# Mutating a minibinder against DotN

The starting design is a 67-residue minibinder with three helices, set against a largely helical surface of DotN, a type IV secretion protein from Alphaproteobacteria. All structures and binding changes here are computed predictions, not experimental observations.

Target sequence: MAYLRISPGISGLSDAGRILSADVHTPQEAMRQKVLERDQHTCRYCGFQSRKYQEVNYIGKQGQSGNADDYACACTFCHQCFHLERVERMQSGAVIWLPEIGQAALHHICRAIYVARISQGPMADAARDALESLLQRKEEAQRRLGTDSPRILATVLQDFLEAKEYRERAGKLKGFRVLPLDRRIIKEGDLEFNQFPQILAYWRSKDGPFGDVPPRRWVNMFYDLRAELNGKKSPPVSE

Starting binder: MDLKDFFDDFDDEEFFEVFQELLDDPELFQAFKEKVKKYFGNKNYGYFIFFFDFLEALKLSRKFRIR

Predicted starting complex, target first:
């Protein structure tokens, strides 16, 4: 399955720079479920499959909600890339300079980091070190772009580009990424809460996206391979 | 939320050693990728994302910290 391309953008504009009705981002629950089931709860941008906490992203060309074909399942990390004006208030991302790794790949890496960071020991330590390395890339974004703020970037995209320039934003932003953070601040009425801990707990659960292939199975596959290769090696050299 | 998670019988040190071996031995890494591909066949790849994604995180950490 070919994945959709991620071009960081704002809620008010389509990928082509057309003005979108605000309604397109809040489809009816029946439509939302139809899209999620059609896509098998699999992010159309990065391939992350999760039965809970996926979003639907508007991909229609007309700027109005018509049917399920106007929507794609998107994980929270991919979805926020199209809603940059929301990211800073949610504390869910920062702009970094990371030309070495594409946006979708970065989302996979960050999920693995956050899942591994909860454990105790050298794997968790390595996860924390990897995250620090990514966070240090905010400094280079500041130097190159003048900011590491998703809100400031969103303002530029919304207020300082014509439609043609907006369509070409992927080229202008080449090498910059939205680094997903371990926070997702949600406001519901008078309540404000961080949703990310419950998302992460779900990801780690046996009912979550990784439960079908638990850690012990991975280790056993590795040991089986090692035994197979050692049985094939001739003395006196071992590799 | 269910308090049982997929790390219940997980040994952090054991996993780290597996990752280190894969990172230090490109031929072993390639062989492991082929074994995993054979295991999953035509199945949806979403279910093995954690292991290889964490390997990529470790590569990133090594690349940026030492050099």
């Amino acid at each position: 399955m070919a994945y959709l391309r991620i071009s960081p953008g704002i809620s008010g504009l389509s990928d082509a720079g057309r003005i979108l009705s605000a309604d397109v981002h809040t489809p009816q629950e029946a439509m939302r479920q139809k899209v999620l089931e059609r896509d098998q709860h699999t992010c159309r941008y990065c391939g992350f499959q999760s039965r809970k906490y996926q979003e639907v992203n508007y991909i229609g060309k007309q700027g109005q909600s018509g049917n399920a074909d106007d929507y794609a399942c998107a994980c929270t990390f991919c979805h926020q890339c199209f809603h940059l004006e929301r990211v800073e208030r949610m504390q869910s991302g920062a702009v970094i300079w990371l030309p070495e790794i594409g946006q979708a790949a970065l989302h996979h890496i960050c999920r693995a980091i956050y899942v591994a960071r909860i454990s105790q020991g050298p794997m968790a330590d390595a996860a924390r070190d990897a995250l620090e390395s990514l966070l240090q890339r905010k400094e280079e974004a500041q130097r190159r772009l003048g900011t590491d703020s998703p809100r400031i970037l969103a303002t530029v995209l919304q207020d300082f580009l014509e439609a043609k320039e907006y369509r070409e934003r992927a080229g202008k932003l080449k090498g910059f990424r939205v680094l997903p953070l371990d926070r997702r601040i949600i406001k519901e009425g008078d309540l404000e809460f961080n949703q990310f801990p419950q998302i992460l707990a779900y990801w780690r659960s046996k009912d979550g996206p990784f439960g079908d292939v638990p850690p012990r199975r991975w280790v056993n596959m590795f040991y089986d391979l090692r035994a197979e290769l050692n049985g094939k090696k001739s003395p006196p050299v071992s590799e | 939320m269910d308090l049982k998670d997929f790390f219940d019988d997980f040994d952090d040190e054991e996993f780290f050693e597996v990752f280190q071996e894969l990172l230090d031995d490109p031929e072993l890494f390639q062989a492991f990728k082929e074994k995993v591909k054979k295991y999953f066949g035509n199945k949806n790849y979403g279910y093995f994302i954690f292991f290889f994604d964490f390997l990529e995180a470790l590569k990133l950490s090594r690349k940026f910290r030492i050099r």

The binder's N-terminal loop lies along target R204 and P215. Helix 1 spans target P122, M123 and F222, while helix 2 covers target W218, M221 and L225. Helix 3 runs from target F210, across A112 and A116, to L98 and R137. Each variant below is compared with its parent, the best design up to that point.

## D12R

Binder D12, in helix 1, sits against target Q120 through M123. It hydrogen-bonds to target S119 and to the backbone of M123 and A124.

The binder bearing D12R is predicted to underperform the parent, which stays in place. Its pose is too uncertain to read contacts from. A likely explanation is that aspartate caps the start of a target helix by accepting hydrogen bonds from exposed backbone NH groups, which an arginine side chain cannot do.

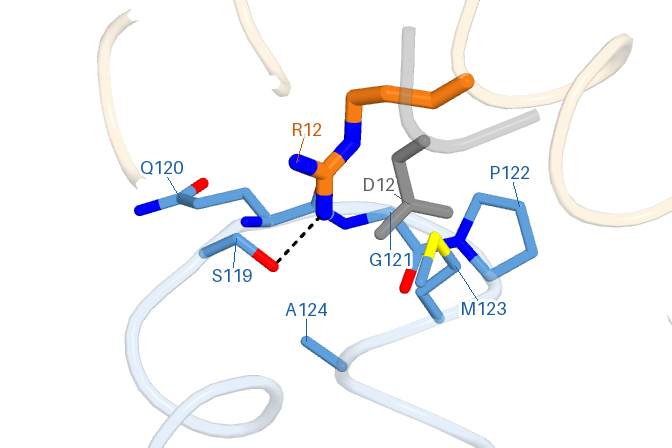
D12R beside target S119 through A124, with the old side chain in gray, the new one in orange and target residues in blue. The close-ups each come from a single predicted structure, whose polar contacts are dashed; the text counts only contacts that most of the models share.

## F64L

Near the end of helix 3, binder F64 rests against target L98, S133 and R137.

The F64L variant probably binds better, according to the model, and becomes the parent. Leucine keeps target L98 and S133 and trades R137 for E100. Elsewhere in the helix, binder Y47, I49 and A57 gain contact with target V213, F210 and I109, respectively, though the N-terminal loop loses some contacts. The smaller side chain may let helix 3 settle more comfortably.

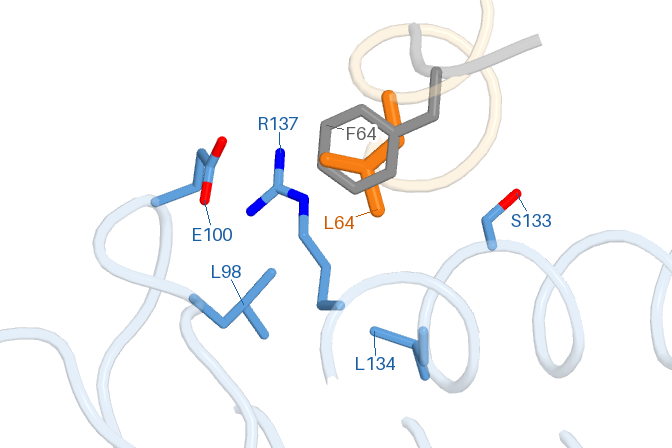
F64L with target L98, E100, S133, L134 and R137.

## Y45N

Binder Y45 lies in the loop between helices 2 and 3 and has no lasting contact with the target.

Predicted binding after Y45N is about the same, so the mutation is not kept. Asparagine only grazes target D212. In this parent, neither side chain seems to contribute much.

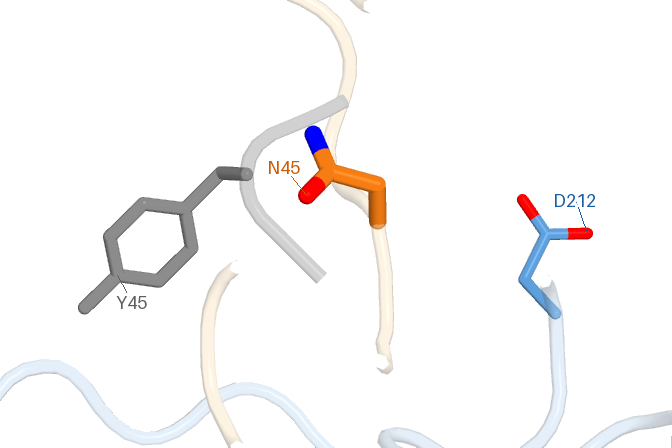
Y45N near target D212, with the old binder laid onto the new pose.

## F40N

Binder F40, at the end of helix 2, touches target M221 in the current parent.

It would seem that F40N leaves predicted affinity higher, and it is carried forward. Asparagine makes no consistent target contact here, so its own interactions do not explain the gain. Binder F48 now reaches target M221, and binder F6 returns to target F210. Removing the ring may give neighboring side chains room to fit.

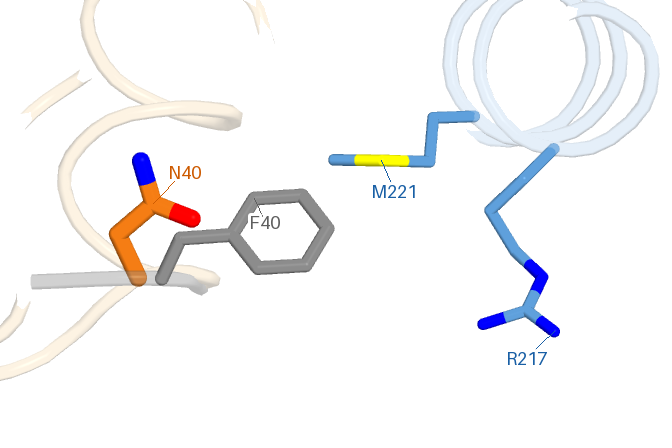
F40N with target R217 and M221.

## Y47F

Binder Y47 begins helix 3 and leans on target V213. Changing it to phenylalanine removes only the hydroxyl.

In summary, Y47F is a predicted improvement, and it joins the parent. F47 lies against target P215 and W218 and forms backbone hydrogen bonds with target F210 and D212. Nearby, binder Y45 picks up target D212 and V213. Burying a hydroxyl without a partner is costly, so the plain ring plausibly suits this nonpolar spot and draws the backbone into hydrogen-bonding range.

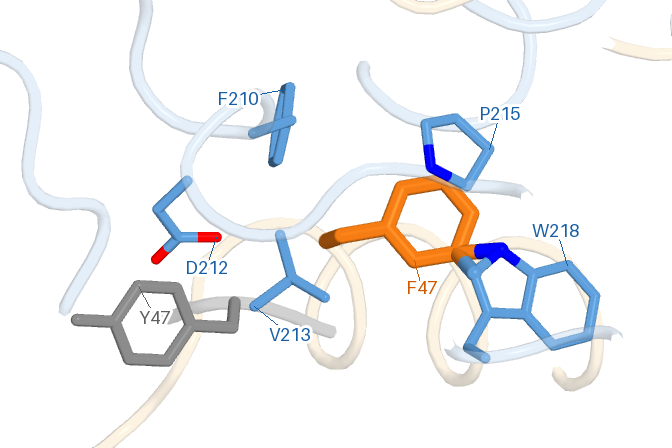
Y47F among target F210, D212, V213, P215 and W218.

## F7H

In the N-terminal loop, binder F7 contacts target V115, M123 and R204.

The binder bearing F7H performs like the parent in the prediction, and F7 stays. Histidine keeps target R204 and meets I118 in place of V115 and M123. Binder K4 loses its backbone hydrogen bond with target K206, and binder D5 its salt bridge with target R204. This loop apparently can rearrange at little net cost.

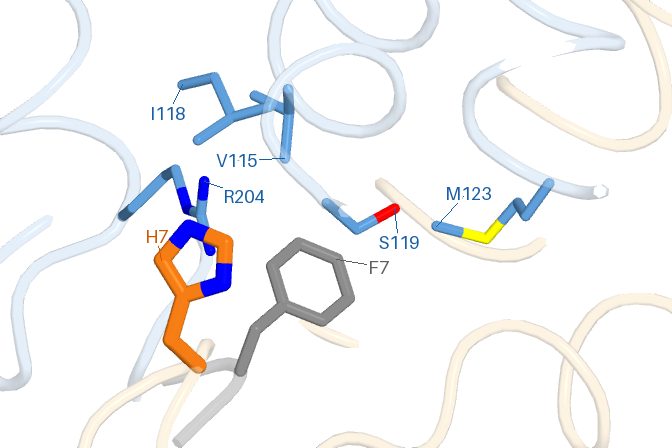
F7H with target V115, I118, S119, M123 and R204.

## F10I

Further along that loop, binder F10 rests on target P215.

The F10I variant is expected to bind about equally well and is not adopted. Isoleucine touches the same proline, suggesting that this contact can be made by a nonpolar side chain with or without a ring.

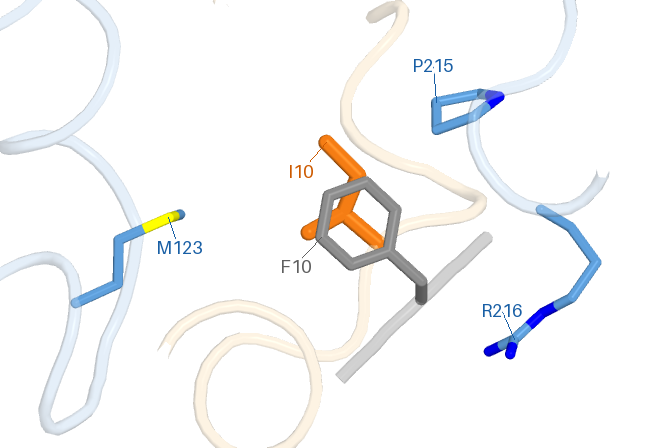
F10I near target M123, P215 and R216.

## F50H

Binder F50 projects from helix 3 toward target A112, V115, A116 and F210.

Modelled binding after F50H is far weaker, so the parent keeps F50. Histidine still reaches target A112, V115 and F210 but loses A116. The binder's K4 and D5 interactions also drop out, although F7H loses those without penalty. The likelier cause is that histidine brings polar nitrogens among hydrophobic side chains that cannot replace their hydrogen bonds to water.

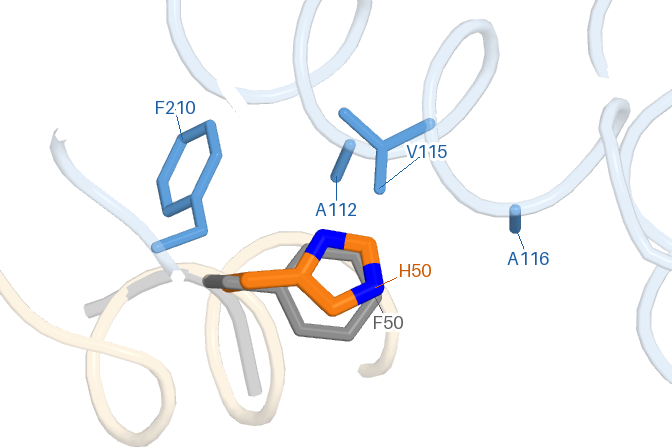
F50H among target A112, V115, A116 and F210.

## F32I

In helix 2, binder F32 lies across target M221, F222 and L225.

F32I appears to leave computed affinity lower, and it is set aside. Isoleucine retains target F222 and L225 but exchanges M221 for L229. The binder also shifts on the target, bringing binder F6 to target A126 and binder F10 to target W218. The broad ring may hold helix 2 in a position that a shorter, branched side chain cannot maintain.

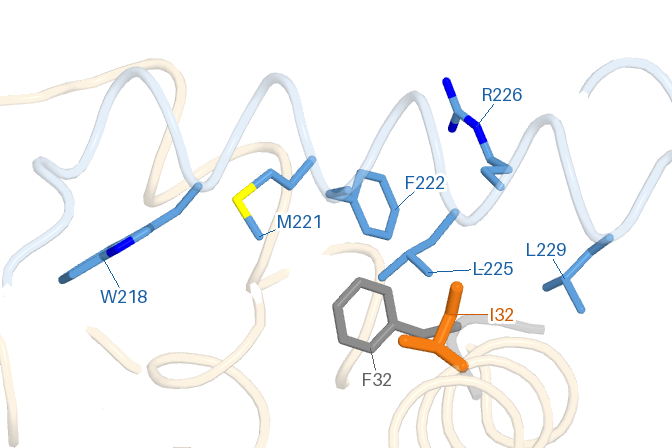
F32I with target W218, M221, F222, L225, R226 and L229.

## D12L

Binder D12 still hydrogen-bonds to target S119 and the backbone of M123 and A124. Leucine has a similar branched shape but is nonpolar.

The prediction for D12L amounts to a large setback, and D12 is retained. Leucine makes none of those hydrogen bonds and only brushes target S119 and Q120. Together with D12R, this suggests that the site depends on the carboxylate's ability to accept hydrogen bonds, which neither replacement shares.

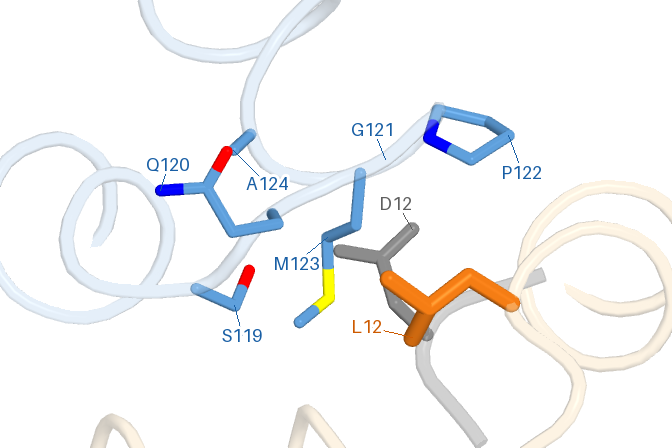
D12L beside target S119 through A124.

## L60M

Binder L60, in helix 3, touches target I101.

The binder bearing L60M is predicted to perform like the parent, so leucine remains. Methionine keeps target I101 and extends to I109, A130 and L134, while binder A57 loses target I109. The wider reach may be offset by that loss or by the cost of ordering a flexible side chain.

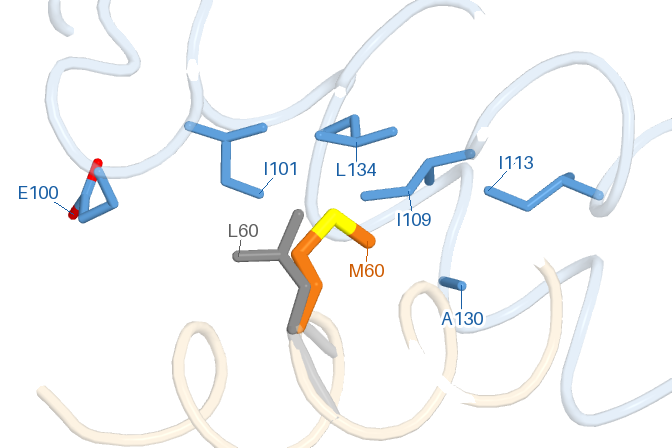
L60M with target E100, I101, I109, I113, A130 and L134.

## F16W

Binder F16, in helix 1, covers target P122, M123 and A126.

The F16W variant probably binds about equally, going by the model, and is not kept. Tryptophan contacts the same residues. There seems to be room for the larger ring but little extra surface for it to use.

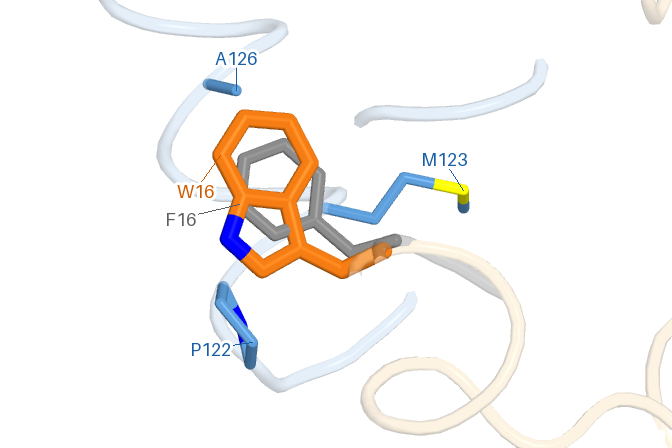
F16W against target P122, M123 and A126.

## S61D

Binder S61 sits in helix 3 against target A130.

Binding after S61D is predicted to be stronger, making this variant the parent. Aspartate keeps target A130 and adds a hydrogen bond to target S133, which its longer side chain is presumably better placed to reach. Distant changes may also matter: binder F6 gains target K206 and P214 while losing side contact with R204, and binder V36 gains target W218.

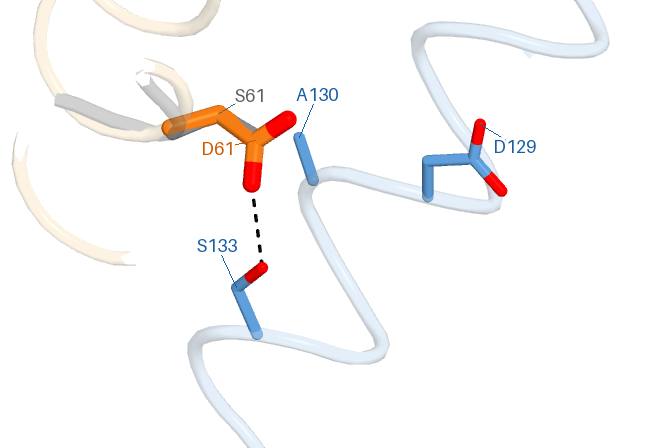
S61D with target D129, A130 and S133.

## R67Q

R67 is the binder's C-terminal residue and has no stable partner on the target.

It would seem that R67Q lowers predicted affinity, so arginine stays. Glutamine makes only glancing contact with target E100 and R137. Far from the mutation, binder K43 loses a salt bridge with target D212, and binder F6 and N44 lose target F210 and Q49, respectively. The local contacts do not explain this result.

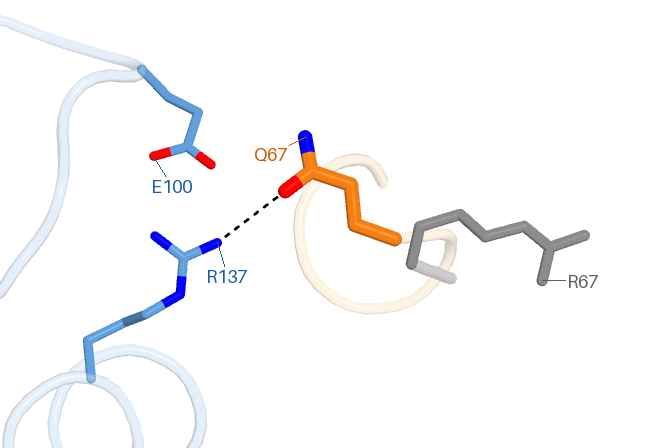
R67Q near target E100 and R137.

## Y45N on a different parent

The parent has acquired F40N, Y47F and S61D since the earlier Y45N variant. Binder Y45 now skims target Q49, P209 and D212.

This time, Y45N comes out as a predicted setback and is dropped. Asparagine contacts target W218, and binder G46 gains a backbone hydrogen bond to target D212. However, target R204 loses its salt bridge with binder D5 and its backbone hydrogen bond with binder F6. The loop around binder position 45 is more engaged with the target in this parent, which may be why a once neutral mutation now carries a cost.

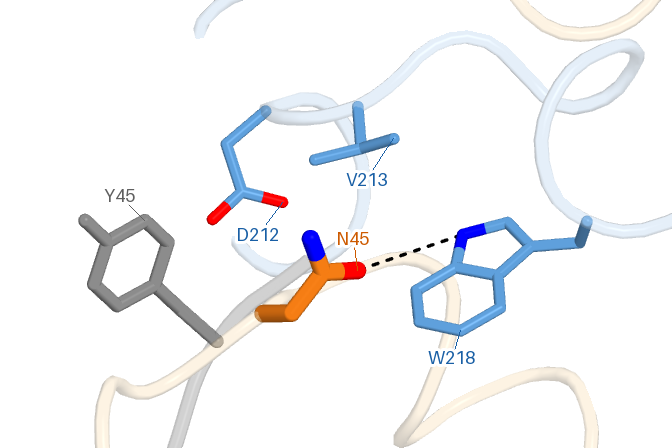
Y45N near target D212, V213 and W218, with the old binder laid onto the new pose.

## The resulting design

The best design combines F64L, F40N, Y47F and S61D. It is predicted to bind far better than the starting design, and its interface is modelled with confidence. In this complex, binder N40 also touches target W218.

Final binder: MDLKDFFDDFDDEEFFEVFQELLDDPELFQAFKEKVKKYNGNKNYGFFIFFFDFLEALKLDRKLRIR

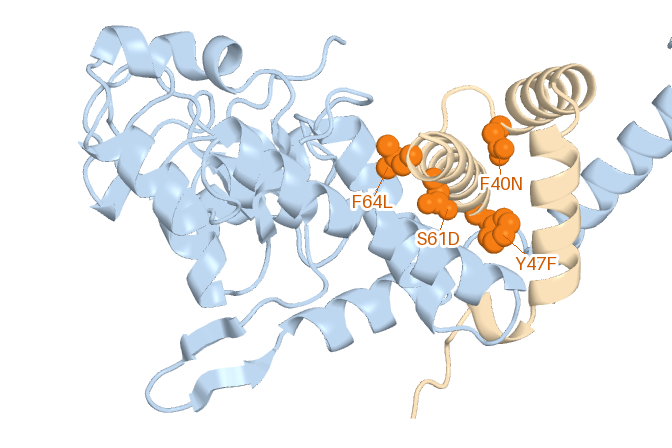
The whole final complex, with the target in pale blue, the binder in pale orange and the side chains changed from the start as orange spheres.

## What DotN wants from a binder

The predictions favor a hydrophobic center built on phenylalanines: binder F50 against target A112, V115, A116 and F210, binder F47 against target P215 and W218, and binder F32 against target M221, F222 and L225. They also favor well-placed aspartates, with binder D12 at the backbone of target M123 and A124, and binder D61 beside target S133.

Toward the helix ends, smaller side chains fare better, with leucine preferred to phenylalanine at binder position 64 and asparagine at 40. Binder positions 7, 10, 16 and 60 each tolerate the one alternative tried, without predicted benefit.

Above all, the predictions argue against leucine in place of binder D12 and a polar ring at position 50. They also disfavor arginine at 12 and isoleucine at 32. In the final binder they favor keeping Y45 and R67, even though neither makes much direct contact with the target.